# Fitting a minibinder to a bacterial SCP orthologue domain

The surface this binder covers is made of helices and neighbouring loops, including the end of the target chain, and mixes aliphatic and aromatic side chains with some polar ones. It belongs to a bacterial SCP orthologue domain-containing protein from Bifidobacterium aquikefiri. The binder is a helical miniprotein of 66 residues.

Target sequence: MQQWAEGARRMLPAQAGEEERSRFVSPDLPRAVWAMSVRYSLYLLQLRAPGPGVEVRVAPWGAVKILDGPASDPHNLTPPDVIELEPDVWLRLACGITTWSEEKQAGHISAIGERDDLSRLLPLV

Starting binder: QNDGEEFLKELQEYFEKFGLSPYERLEIFLFIVQIFDGGEQIFELFKKSKSREEFLRLFEELKRRN

Here is the predicted structure of the unmutated complex.
């Protein structure tokens, strides 16, 4: 099993034997484990910030709606807010391996709408 | 009363108390989601552990059993 790389941060007190300093670890997991971890962590996100306002998609495993506000503007002028991430990106964020700004700067976050920054809700664990 | 919110709060409290790194939190989270009664087993380990080093040693043993 290949050891996962862990990004160096002042808030990461243990850096176990990693040769490279990649913040963008992607574990090699069975499909069932991907599905369970993504779905449960999305559920936890929704518990923290319930509401219909922003859709967070982590294809192909799941999606939730979070944060207050309408899914669409009654004036029919604002498209819905949607955030889309790859599963490994999402798990890194949920556990605090990377920050929102790091993943966004790397081009790993697709976001449409005004509410396009979940940093205040992360990490979940 | 929301069991998920209490689960998250308790897990975060243990993670902070034992100073677990984000990578360690991911591994523990993955154990929790894939192992029958994984969350209960992890909380039991936290309750009996007196240090980060003891917890991690016991966690490695727990992973081998599962």
């Amino acid at each position: 099993m290949q050891q996962w790389a862990e990004g160096a941060r002042r808030m990461l007190p243990a850096q176990a034997g990693e040769e490279e300093r990649s913040r963008f670890v992607s574990p090699d997991l069975p499909r069932a484990v991907w599905a369970m971890s993504v779905r449960y962590s999305l559920y936890l996100l929704q518990l923290r910030a319930p509401g219909p306002g922003v859709e967070v998609r982590v294809a192909p495993w799941g999606a939730v709606k979070i944060l207050d506000g309408p899914a669409s503007d009654p004036h029919n002028l604002t498209p819905p807010d949607v955030i889309e991430l790859e599963p490994d990106v999402w798990l890194r964020l949920a556990c605090g391996i990377t920050t929102w700004s790091e993943e966004k700067q790397a081009g790993h976050i697709s976001a449409i709408g005004e509410r396009d920054d979940l940093s205040r809700l992360l990490p979940l664990v | 009363q929301n069991d998920g919110e209490e689960f998250l709060k308790e897990l975060q409290e243990y993670f902070e108390k034992f100073g677990l790194s984000p990578y360690e939190r991911l591994e523990i989270f993955l154990f929790i989601v894939q192992i029958f009664d994984g969350g209960e087993q992890i909380f039991e380990l936290f309750k009996k552990s007196k240090s980060r080093e003891e917890f991690l040693r016991l966690f490695e043993e727990l992973k081998r059993r599962n």

Every structure and outcome here is computed, and no affinity has been measured. Each mutant carries one edit and is compared with the baseline, the best design so far, which changes only when a mutant ranks higher.

## 1. Pro22Ala

What happens when alanine replaces Pro22, in the binder's second helix? The mutant ranks lower. Alanine touches the same target loop residues as proline, Gly96 and Ile97, so the contacts alone do not explain the drop. Proline's ring may fill the space better or steady the start of the helix.

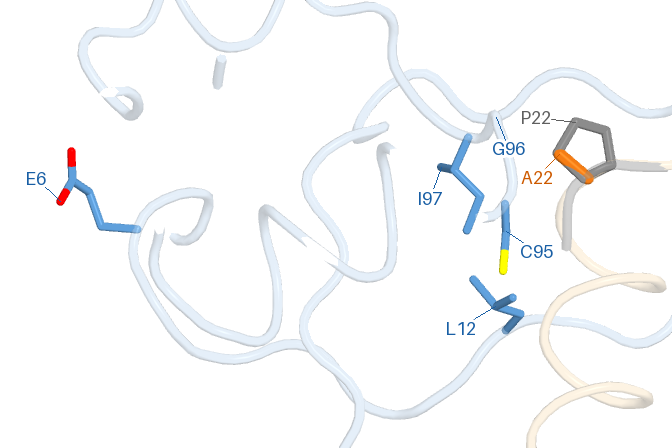
Pro22Ala near target Gly96 and Ile97, with the old side chain gray, the new one orange and the target's residues blue. Each close-up shows one of several predicted models, with close polar atoms joined by dashes; the text goes by what most predictions agree on, which may be fewer bonds.

## 2. Leu30Phe

How does phenylalanine do in place of Leu30, midway along the second helix? Predicted affinity is much lower. Leucine rests against target Trp4 and Leu29. The ring keeps both and reaches target Val33, Ser37 and Leu91, but the binder's own Val33 loses Ser37. Touching more residues need not mean fitting better, and this ring probably crowds the site.

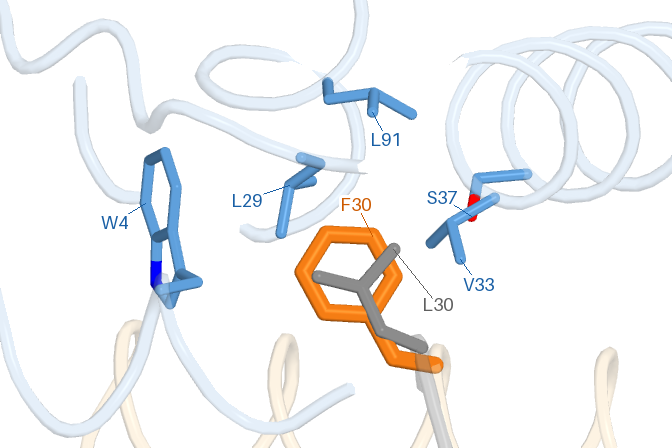
Pro22's helix-mate Leu30 changed to phenylalanine, beside target Trp4, Leu29, Val33, Ser37 and Leu91.

## 3. Pro22Arg

And if position 22 takes arginine? The edit is predicted to be strongly deleterious. Arginine keeps target Gly96, gives up Ile97, reaches Pro123 and hydrogen-bonds to the backbone of Val125. Binder Phe29 also meets Val125, but binder Arg25 loses its own hydrogen bond there. The new arginine seems to displace an existing partner while sacrificing proline's compact fit.

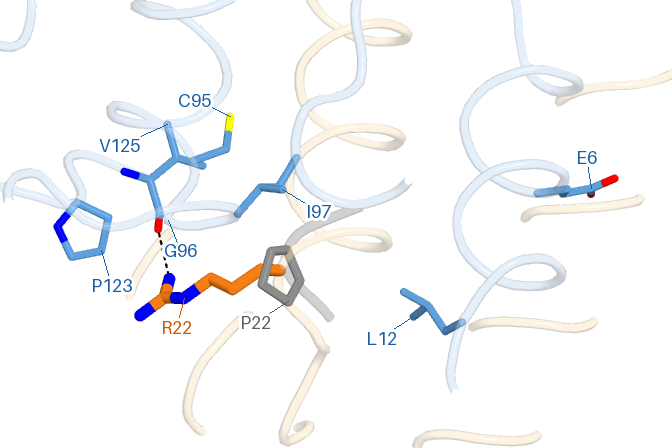
Pro22Arg with target Gly96, Ile97, Pro123 and Val125.

## 4. Val33Phe

What does phenylalanine do at binder Val33, late in the second helix? The mutant ranks far lower. Valine nestles against target Met36, Ser37 and Tyr40, whereas the mutant cannot be placed reliably on the target. A likely reason is that valine sits too close to that target helix to leave room for a ring.

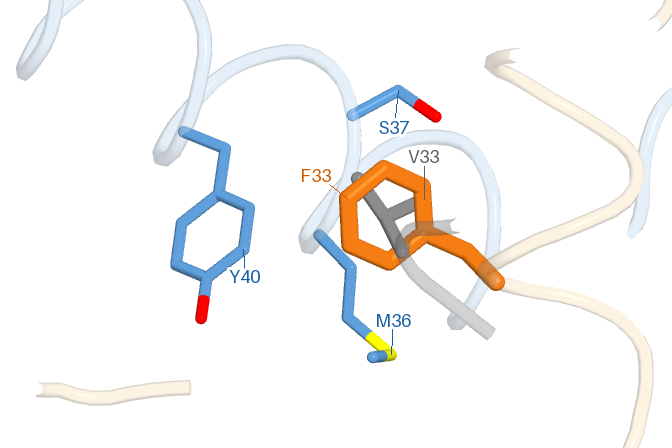
Val33Phe beside target Met36, Ser37 and Tyr40.

## 5. Glu27Pro

How does the binder respond to proline at Glu27, within the second helix? This edit is expected to hurt. Both side chains only graze target Trp4, but contact with target Val125 passes from the side of binder Arg25 to Phe29. Proline lacks the amide hydrogen needed for a helical hydrogen bond, so it may distort the helix that presents these residues.

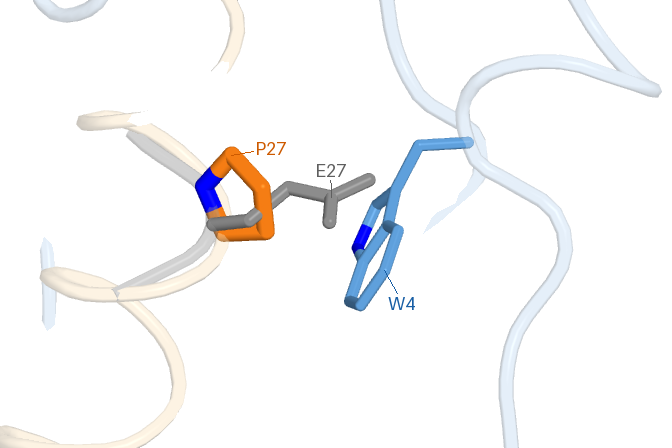
Glu27Pro near target Trp4.

## 6. Gly4Trp

Suppose Gly4, in the binder's first helix, becomes tryptophan: what follows? Predicted affinity falls sharply. Glycine only brushes target Tyr43, Leu44 and Leu47, while the indole lies against Tyr40, Tyr43 and Leu47. Binder Phe7 loses target Tyr40, and binder Val33 loses Met36. The bulky ring plausibly props the binder away from its earlier seat.

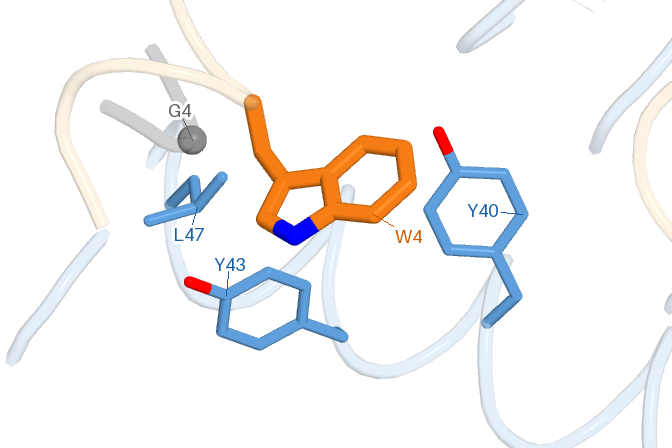
Gly4Trp with target Tyr40, Tyr43 and Leu47.

## 7. Phe7Tyr

What difference does a hydroxyl make on Phe7, in the first helix? The tyrosine mutant ranks lower. Phenylalanine leans on target Tyr40, but tyrosine finds no lasting partner on the target, and binder Glu5 slips off Leu47. Accommodating the polar group may move the ring and its helix.

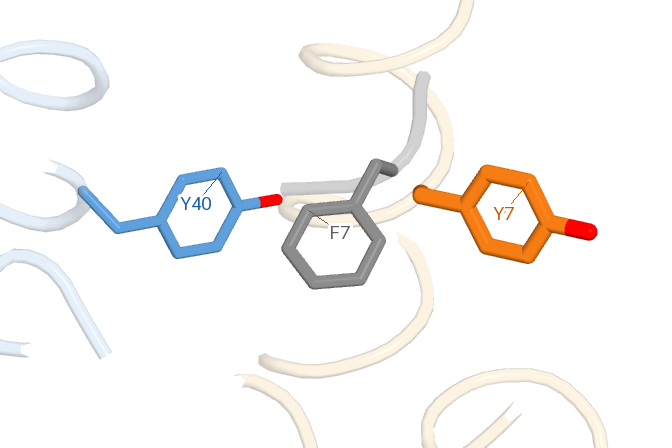
Phe7Tyr beside target Tyr40.

## 8. Arg25Gln

How does glutamine compare with Arg25, in the second helix? It is expected to reduce affinity greatly. Arginine lies along target Val125 and hydrogen-bonds to its backbone, and with glutamine the modelled binding arrangement becomes uncertain. Val125 ends the target chain shown, so a long, positive side chain may suit its terminal carboxylate better than a shorter, neutral one.

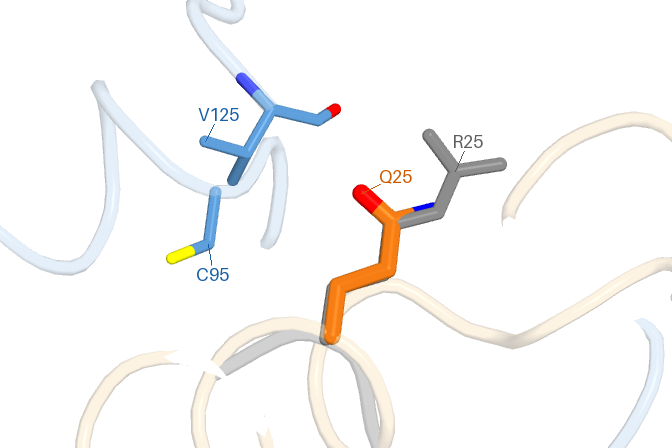
Arg25Gln, laid onto the earlier design's pose, with target Cys95 and Val125.

## 9. Gln12Arg

What comes of exchanging Gln12, in the first helix, for arginine? Predicted affinity is higher, and this mutant becomes the baseline. Like glutamine, arginine touches target Leu124 and Val125 and hydrogen-bonds to the Leu124 backbone. Binder Phe29 also gains target Leu44. The improvement comes despite the like charge of target Arg48 nearby, perhaps because arginine's length and hydrogen-bond donors suit the chain end.

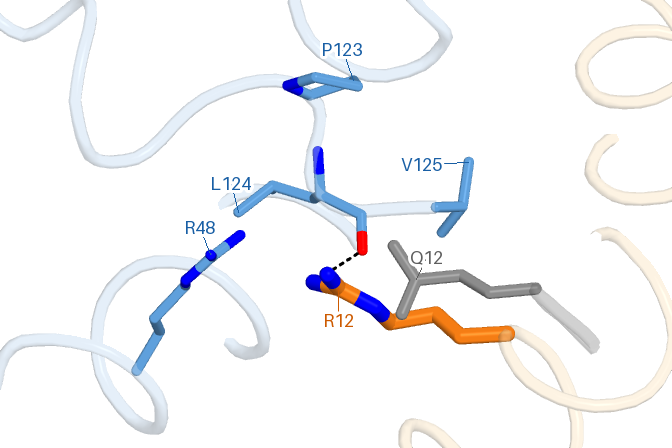
Gln12Arg among target Arg48, Pro123, Leu124 and Val125.

## 10. Arg12Phe

How about phenylalanine at the same position? It ranks far below the new baseline. No dependable model of the complex emerges, so there are no new contacts to read. The ring removes the charge near target Arg48, but cannot make the hydrogen bond to Leu124 that glutamine and arginine share, which suggests that a donor matters here.

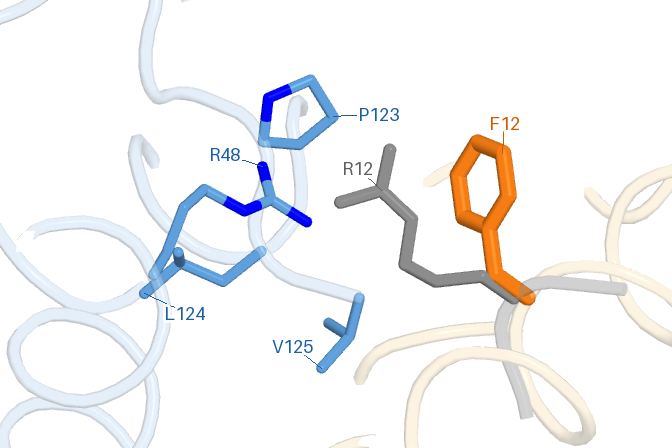
Arg12Phe among target Arg48, Pro123, Leu124 and Val125.

## 11. Gly4Ser

What does serine do at binder Gly4? The edit is predicted to be neutral, so glycine stays. Serine turns a glancing contact with target Tyr43 into a firmer one, while binder Phe7 loses Tyr40. Tryptophan causes that same loss, so its much poorer result probably owes more to its bulk.

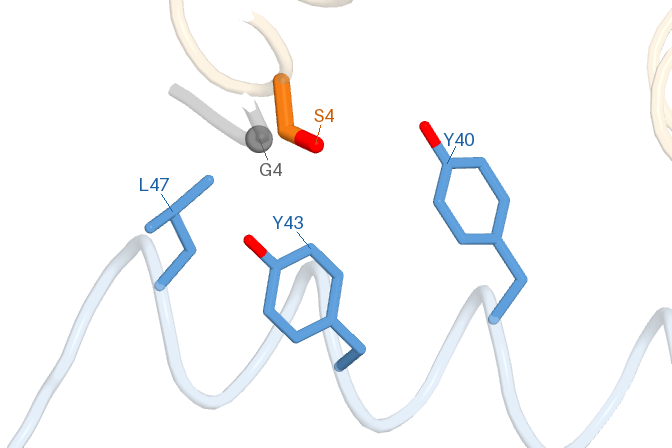
Gly4Ser near target Tyr40, Tyr43 and Leu47.

## 12. Glu5Leu

What if Glu5, in the first helix, becomes leucine? This is expected to enhance affinity, and the baseline now carries both Leu5 and Arg12. Either side chain touches target Leu47, but leucine offers it a wholly nonpolar partner. The helix also seems to settle more closely: binder Phe7 gains target Leu44, and binder Leu8 gains Arg48 and Leu124.

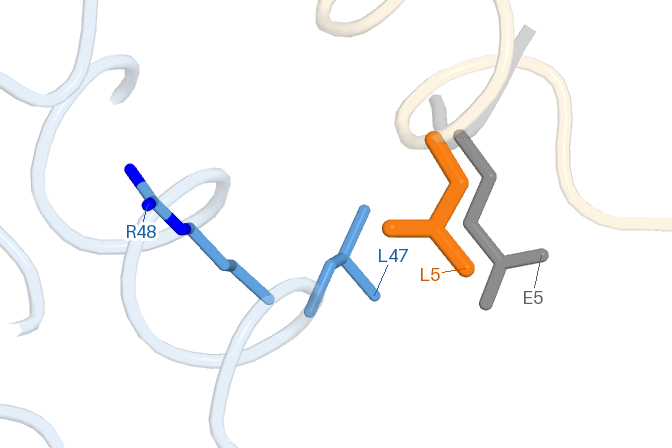
Glu5Leu beside target Leu47 and Arg48.

## 13. Phe59Leu

How does leucine fare at Phe59, in the binder's fourth helix? The mutant ranks much lower. Phenylalanine meets target Trp4, while leucine makes no persistent target contact. The first helix shifts too: binder Leu5 and Leu8 gain target Tyr40, Lys9 replaces Leu5 at Leu47, and Phe7 loses Tyr40 and Leu44. Such distant changes hint that the ring supports the binder's own fold.

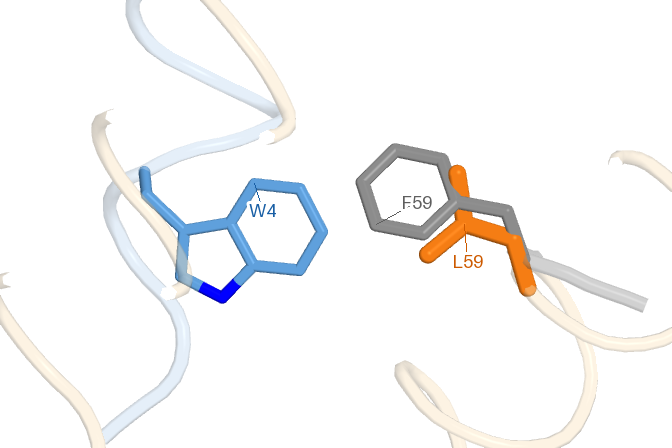
Phe59Leu near target Trp4.

## 14. Gln34Ile

What is the effect of isoleucine at Gln34, late in the second helix? Predicted affinity is about the same, and glutamine is kept. Both side chains touch target Trp4 and Val33. This position apparently accepts polar or nonpolar character, with no clear reward for being more hydrophobic.

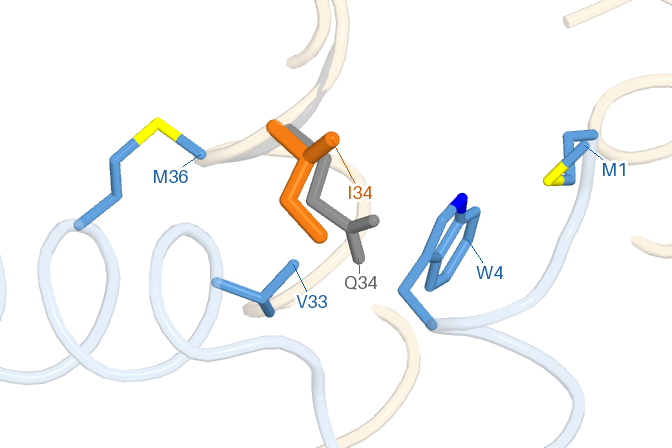
Gln34Ile with target Met1, Trp4, Val33 and Met36.

## 15. Leu30Trp

Where does tryptophan at binder Leu30 leave the design? It is expected to hurt badly. The indole keeps target Leu29 and reaches Ala8, Pro27 and Val33, but abandons Trp4, and binder Leu8 loses target Arg48. Together with the phenylalanine mutant, this suggests a space that fits leucine and is too tight for an aromatic ring.

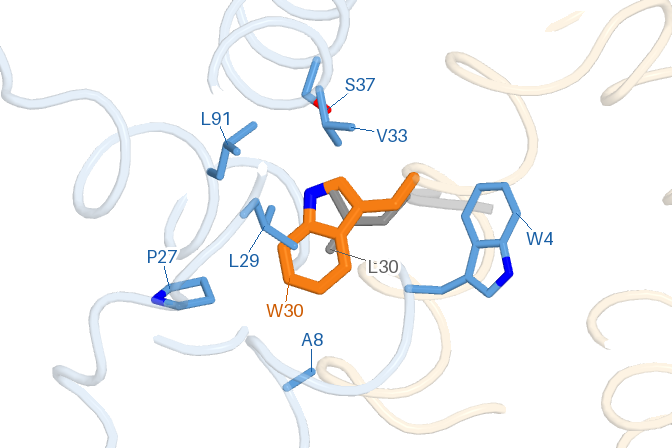
Leu30Trp among target Trp4, Ala8, Pro27, Leu29 and Val33.

## 16. Phe59Tyr

And tyrosine at binder Phe59? The mutant ranks about level with the baseline, which keeps phenylalanine. Tyrosine does not hold the contact with target Trp4, and binder Phe31, Gln34 and Lys63 lose it too. Losing Trp4 is therefore unlikely to explain the leucine result by itself. What phenylalanine and tyrosine share is a ring, which may matter mainly within the binder.

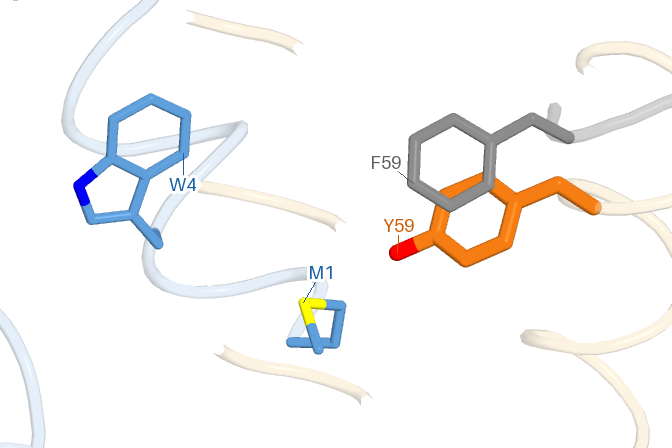
Phe59Tyr near target Met1 and Trp4.

## 17. Ile35Leu

Does it matter if Ile35, in the loop after the second helix, becomes its isomer leucine? The edit is predicted to be deleterious. Isoleucine only skims target Met1, and leucine has no stable target partner. Yet binder Leu5 trades target Leu47 for Tyr40 and Tyr43, Leu8 gains Tyr40, and Phe7 loses Tyr40 and Leu44. The different branching may alter the binder's core and so reposition the first helix.

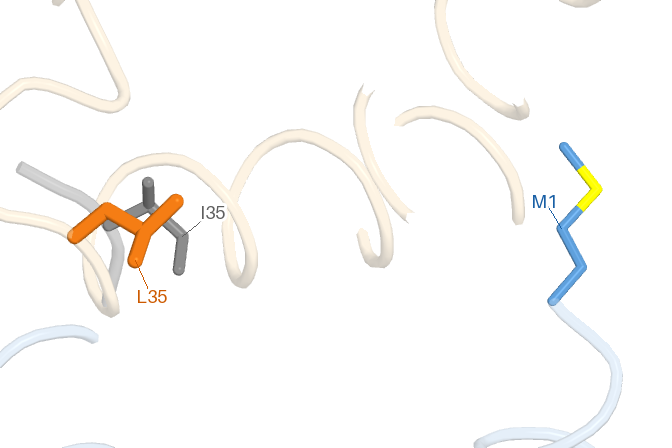
Ile35Leu near target Met1.

## 18. Phe29Asp

What happens with aspartate at Phe29, in the middle of the second helix? Predicted affinity is far lower. Phenylalanine spans target Ser37, Tyr40, Ser41 and Leu44, while the mutant's position on the target is left in doubt. Aspartate probably leaves a cavity and puts a charge where it is costly to bury.

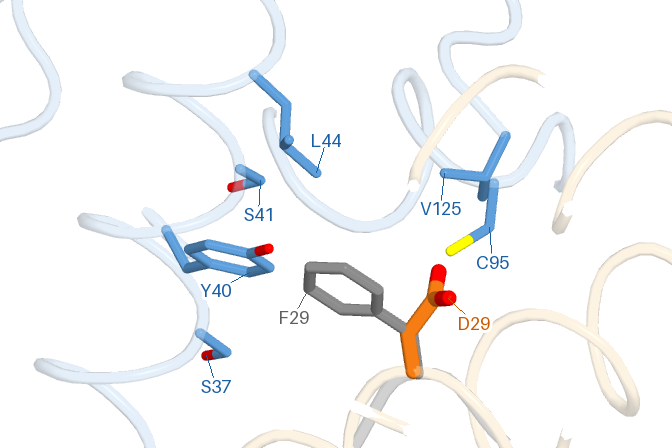
Phe29Asp, laid onto the earlier design's pose, with target Ser37, Tyr40, Ser41, Leu44, Cys95 and Val125.

## What this target wants from a binder

The best design carries Glu5Leu and Gln12Arg. It ranks far higher than the start, and its interface is predicted with confidence.

Final binder: QNDGLEFLKELREYFEKFGLSPYERLEIFLFIVQIFDGGEQIFELFKKSKSREEFLRLFEELKRRN

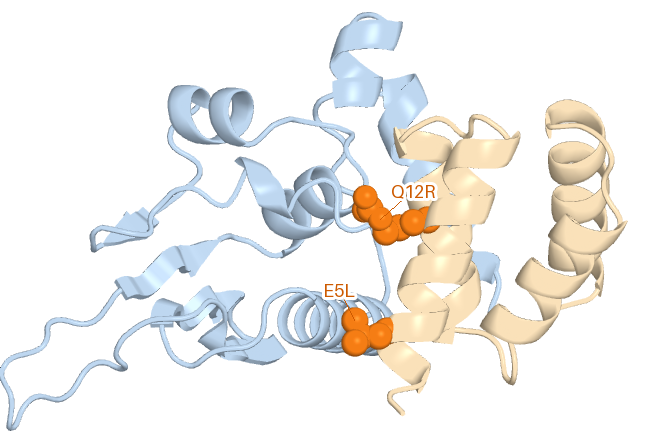
The final complex, with the target pale blue, the binder pale orange and the side chains that differ from the start as orange spheres.

The predictions favor a closely fitted hydrophobic centre on the binder's second helix. Phe29 lays a ring across the target helix bearing Tyr40, Val33 supplies a small branched side chain, and Leu30 fits against target Trp4 and Leu29. Binder Pro22 suits the loop at target Gly96 and Ile97, and Leu26, never varied here, covers Leu91, Cys95 and Ile97.

At the target's chain end, they favor long, positive hydrogen-bond donors: binder Arg12 for the backbone of Pro123 and Leu124, and Arg25 for that of Val125. On the first helix they favor nonpolar Leu5 against target Leu47, with Phe7 and Leu8 over Leu44, and a small residue at position 4. Binder positions 34 and 59 are more forgiving, the former accepting glutamine or isoleucine and the latter phenylalanine or tyrosine.

The predictions argue against large rings at binder positions 4, 12, 30 and 33, a negative charge at 29, a hydroxyl on Phe7, proline at 27 and an arginine at 22 competing with Arg25. They also favor keeping Ile35 and a ring at 59, since residues with little target contact can still influence how the whole binder sits.